The target is a nuclear transport factor 2 family protein from Nocardia tengchongensis.

Target sequence: MASTIRFIADSPLAVRGLTIWAAAFPQRLNLRVYFRSPNLECMASADQITAVMHEYLDAINSGDNLAVLRLFAADATVEDPVGSETKSAYEFFAAPFPSRPRLELVSPVSATDDGSAAAMAFTLRMMLHGRPATIDVVDVMRFDRAGNIIQMRAHWGSTNITLSGADSITETGSTEPHETARTTV

Starting minibinder: SFVASMSPAELAEAVKRLLEDLFRDLGVPAGIIVTPDDEVIVKFEAPSPEEGDEVTRIVGETVEEFLAQ

All structures and binding changes here are computational predictions, not measurements.

Binder I41, in the second strand, rests against target L66. How does the mutation I to Y at position 41 compare with the starting design?

Result: It ranks better and becomes the parent, the design on which further variants are built. Y41 reaches target Y34, L66, L69, R70 and Y90, so the larger ring probably fills this surface more completely.

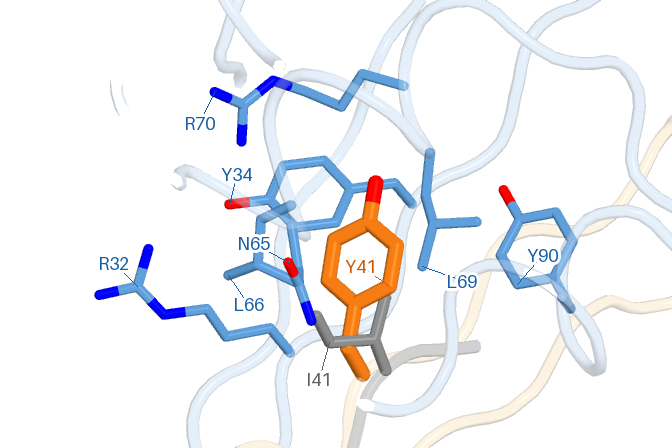
I to Y at position 41 (old side chain gray, new orange), with target residues including Y34, L66 and Y90 in blue. Dashes in these pictures mark polar contacts in a single prediction; the text follows the consensus of the predictions, so the two can differ.

Binder loop residue S48 only grazes target F35 and S37. What does S to Q at position 48 do?

Result: The variant scores below the parent. Q48 merely brushes target S37, and binder E45 loses its packing against target A73 and A74, perhaps because the loop shifts.

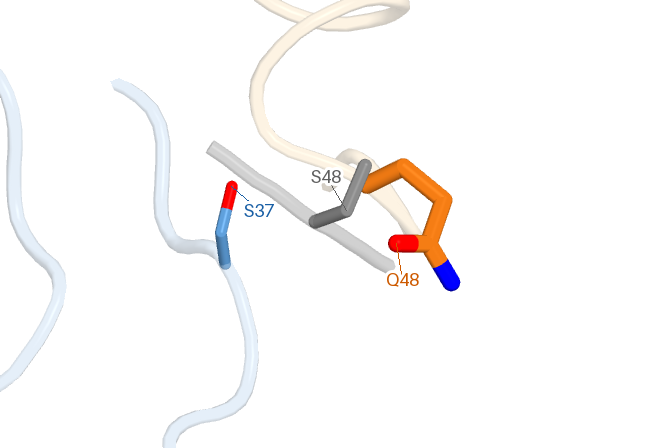
S to Q at position 48, with target S37.

Binder G31, in the first strand, sits just within reach of target A74 and Y90. How does G to D at position 31 fare?

Result: It ranks worse. D31 finds no lasting partner, and binder Y41 and K43 lose contact with target Y90. A charged group may be unwelcome beside this largely nonpolar patch.

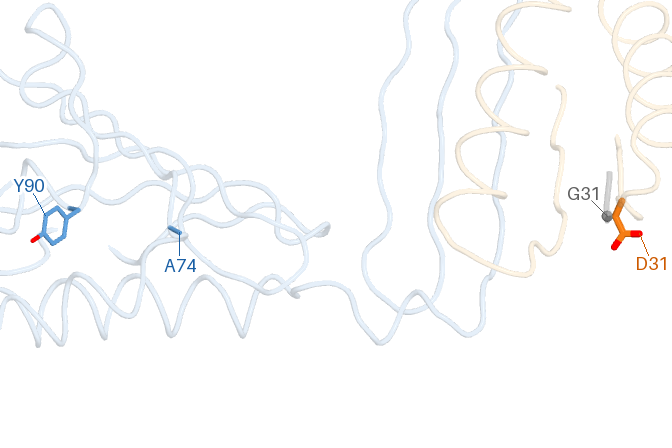
G to D at position 31, with target A74 and Y90.

Binder V42 pairs its backbone with target R32 and Y34 and touches V33. Binder K43 lies against target Y34 and Y90, hydrogen bonding to N148 and the R70 and F72 backbones. What follows from V to R at position 42 with K to F at position 43?

Result: The pair ranks far worse, with no reliable binding arrangement. Strand pairing may be disrupted, but neither mutation can be blamed alone.

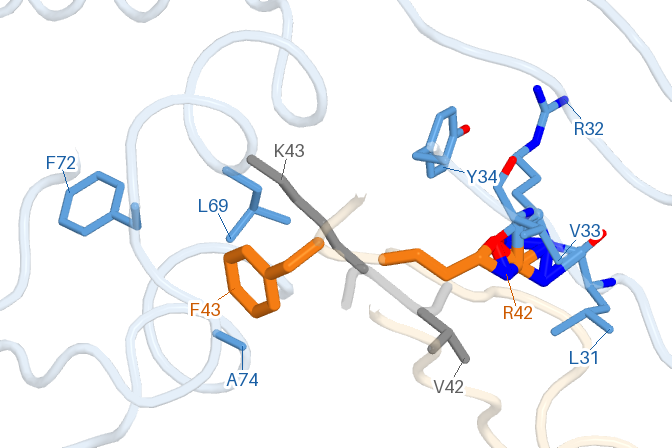
V to R at position 42 and K to F at position 43, with target R32, V33, Y34 and F72.

Binder S7 skims target Q27, much as binder S48 skims target F35 and S37. What about S to V at position 7 plus S to A at position 48?

Result: This variant scores below the parent and cannot be placed confidently on the target. The faint original contacts do not explain why.

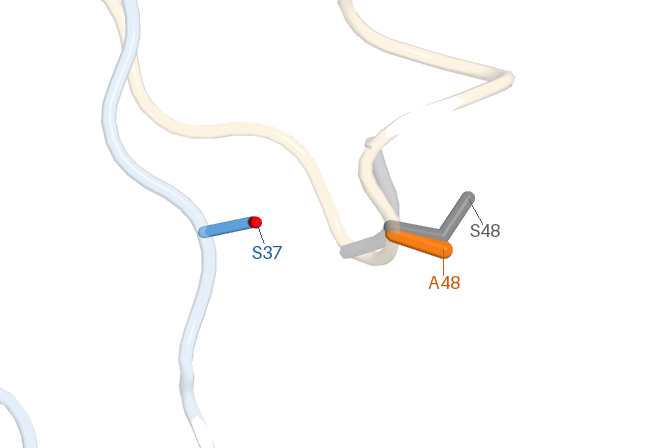
S to A at position 48, overlaid on the parent's pose, with target S37.

Binder I33, in the first strand, meets target L69, Y90 and A94. Does I to V at position 33 change the ranking?

Result: The mutation is predicted to be neutral and is not kept. V33 retains only target Y90, suggesting that the other contacts add little.

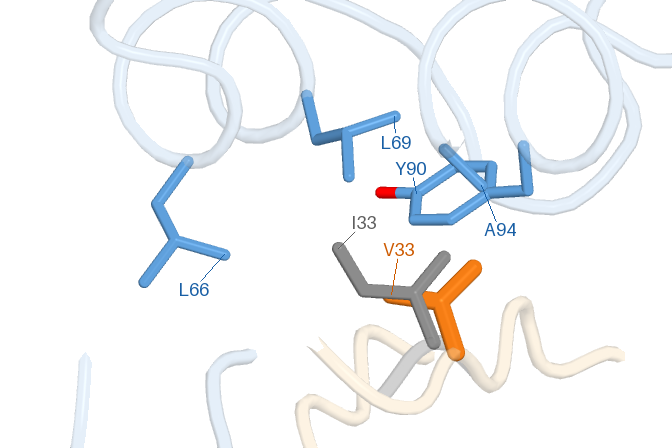
I to V at position 33, with target L69, Y90 and A94.

Binder E45 touches target A73 and A74, hydrogen bonds to the A74 backbone and lies near the similarly charged D144. How does E to D at position 45 rank?

Result: It scores above the parent and is carried forward. D45 keeps target A73 and the backbone bond, and adds a hydrogen bond to target N148, although target D75 now presents a like charge. The shorter side chain may position its carboxylate better. New packing of the binder's second helix against target W21 and F25 could also contribute.

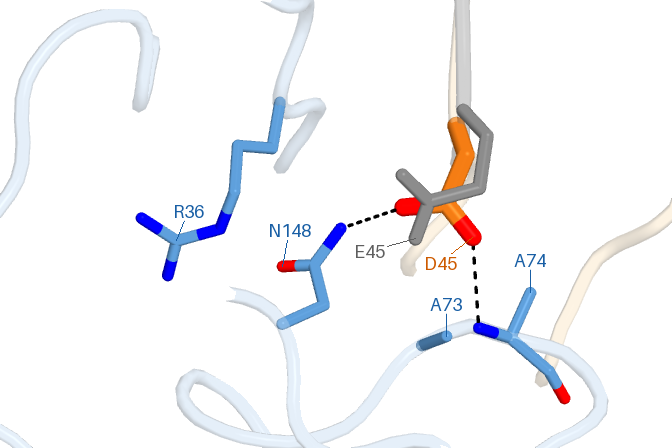
E to D at position 45, with target A73, A74 and N148.

Binder Y41 now contacts target Y34, L66 and Y90 and hydrogen bonds to the L66 backbone. What happens with Y to I at position 41?

Result: The reversal ranks worse. I41 keeps target Y34 and L66 but lacks the Y90 contact and the hydrogen bond, suggesting that tyrosine's reach and hydroxyl matter.

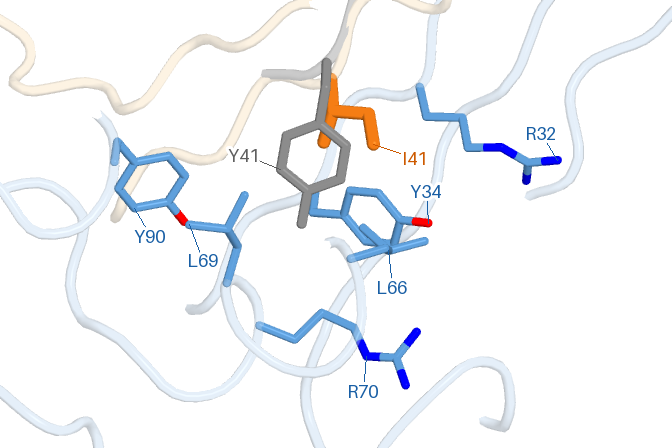
Y to I at position 41, with target Y34, L66 and Y90.

Binder K43 lies along target Y34 and Y90 and bonds to the F72 backbone, close to the positive R36. What is the effect of K to Y at position 43?

Result: It is predicted to be deleterious. Y43 touches target L18 and Y34 and hydrogen bonds to R36, but the F72 bond disappears, as does the bond from binder D45 to target N148. These losses apparently outweigh relief of the charge repulsion.

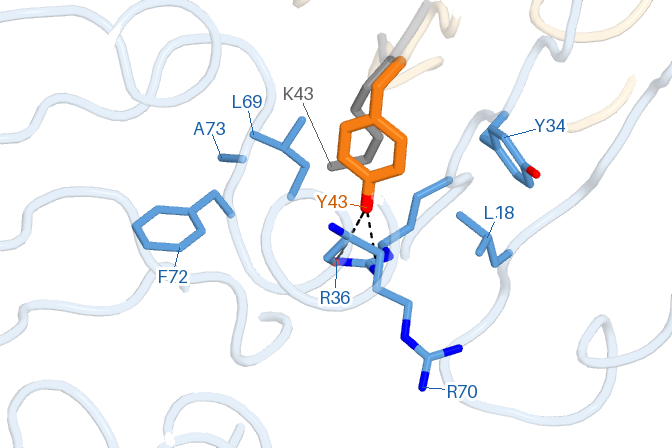
K to Y at position 43, with target L18, Y34, R36 and F72.

Binder K43 engages target Y34, F72 and Y90, while binder L67, in the second helix, nestles against target F25, Q27 and L29. How do K to E at position 43 and L to W at position 67 fare together?

Result: They score far below the parent, and no dependable complex emerges. Charge reversal, crowding by tryptophan, or both could be responsible.

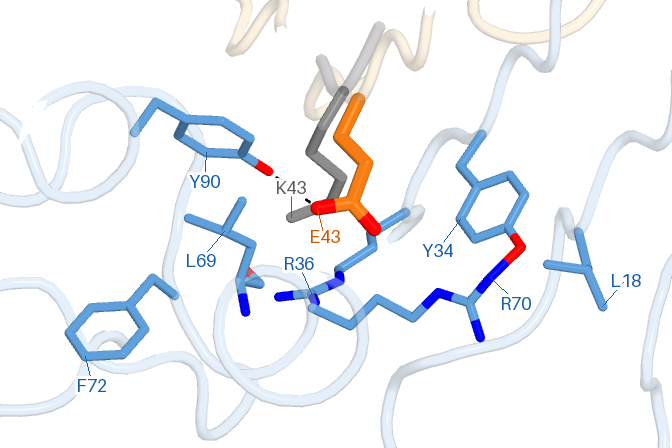
K to E at position 43, with target Y34, R36, F72 and Y90.

Binder V42 sits against target V33, its backbone paired with target R32 and Y34. What does V to W at position 42 do?

Result: It ranks far worse, leaving the binder's placement uncertain. As may be true of arginine here, tryptophan is probably too large to let the strands pair.

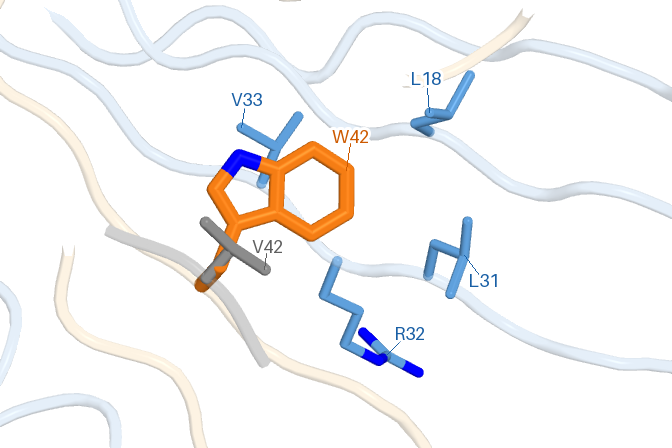
V to W at position 42, with target L31, R32 and V33.

Binder K43 contacts target Y34, F72 and Y90, whereas binder E51, in the second helix, has no consistent target partner. What comes of K to P at position 43 with E to Q at position 51?

Result: The combination is predicted to be strongly deleterious, without a trustworthy pose. Proline is the likelier cause, since it tends to distort strands, but its effect is not isolated.

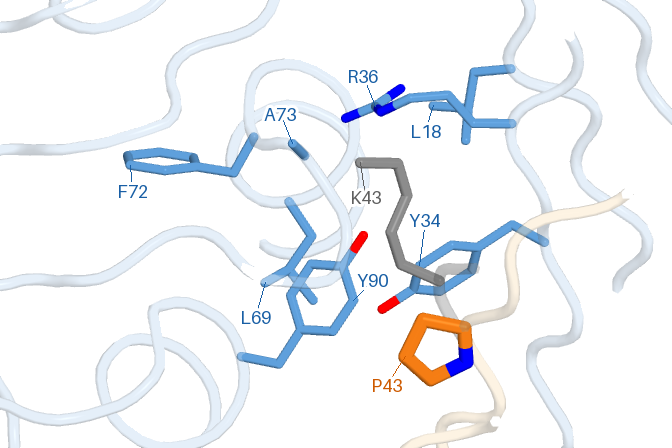
K to P at position 43, with target Y34, F72 and Y90.

Binder loop residue A46 shares a backbone hydrogen bond with target R36, and binder D53 lightly brushes target F35. Where does A to D at position 46 with D to E at position 53 rank?

Result: It ranks worse. D46 loses the backbone bond and only skims target F35, R36 and P38, while E53 remains marginal. Aspartate may be a poor neighbor for the F35 ring, though either mutation could contribute.

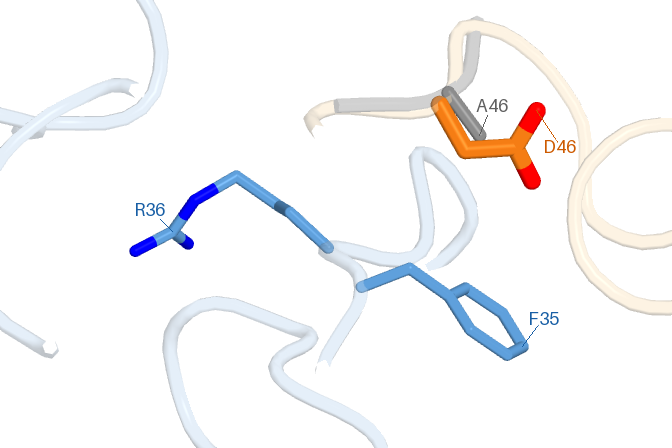
A to D at position 46, with target F35 and R36.

Binder Y41 touches target Y34, L66 and Y90, and binder K43 meets target Y34, F72 and Y90. How does Y to I at position 41 combine with K to R at position 43?

Result: The variant scores below the parent. R43 adds contacts with target L18, A74 and the R70 backbone, but I41 reaches only target Y34 and L66, and binder D45 loses its bond to target N148. Isoleucine already ranks worse alone, so arginine is not necessarily harmful.

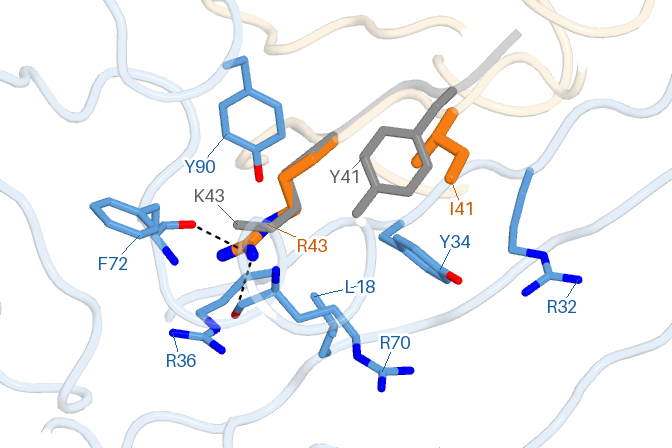
Y to I at position 41 and K to R at position 43, with target L18, Y34, R70 and Y90.

Binder G31 hardly reaches target A74 and Y90, and binder A46 bonds through its backbone to target R36. What about G to A at position 31 with A to P at position 46?

Result: The pair scores far above the parent, and both mutations are kept. A31 settles against target A74 and Y90, and P46 against target F35, although binder positions 44 and 46 lose their backbone bonds to target R36. Added nonpolar contact and a stiffer backbone may explain the gain, which cannot be assigned to either mutation alone.

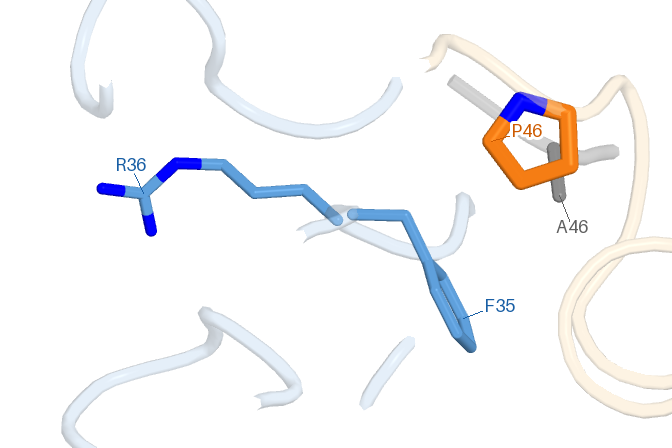
A to P at position 46, with target F35 and R36.

Best design overall: SFVASMSPAELAEAVKRLLEDLFRDLGVPAAIIVTPDDEVYVKFDPPSPEEGDEVTRIVGETVEEFLAQ

It carries A31, Y41, D45 and P46, and ranks far better than the start, with a confidently predicted interface.

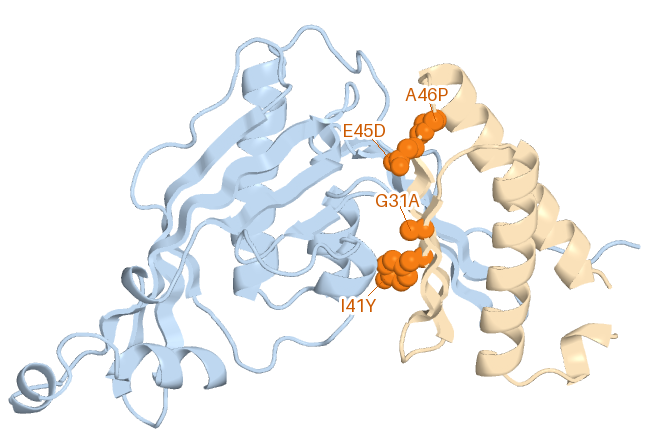
The final complex, with the target pale blue, the binder pale orange and the changed side chains as orange spheres.

The predictions favor a binder whose second strand pairs, through V40, V42 and F44, with the target backbone at N30, R32 and Y34. Along that binder strand they prefer tyrosine at 41 against target Y34 and L66, compact valine at 42, lysine at 43 reaching the target F72 backbone, and aspartate at 45 bonding to target N148.

Around this core, they favor alanine at binder position 31 together with proline at 46, while 33 accepts isoleucine or valine. Nonpolar binder helix residues L11, V15, V63 and L67 cover the target patch formed by F25, L29 and L31. In the binder, the predictions argue against bulk at 42, tyrosine at 43, aspartate at 31 and glutamine at 48. Phenylalanine, glutamate or proline at 43 and aspartate at 46 are also suspect, though each appears only alongside another mutation.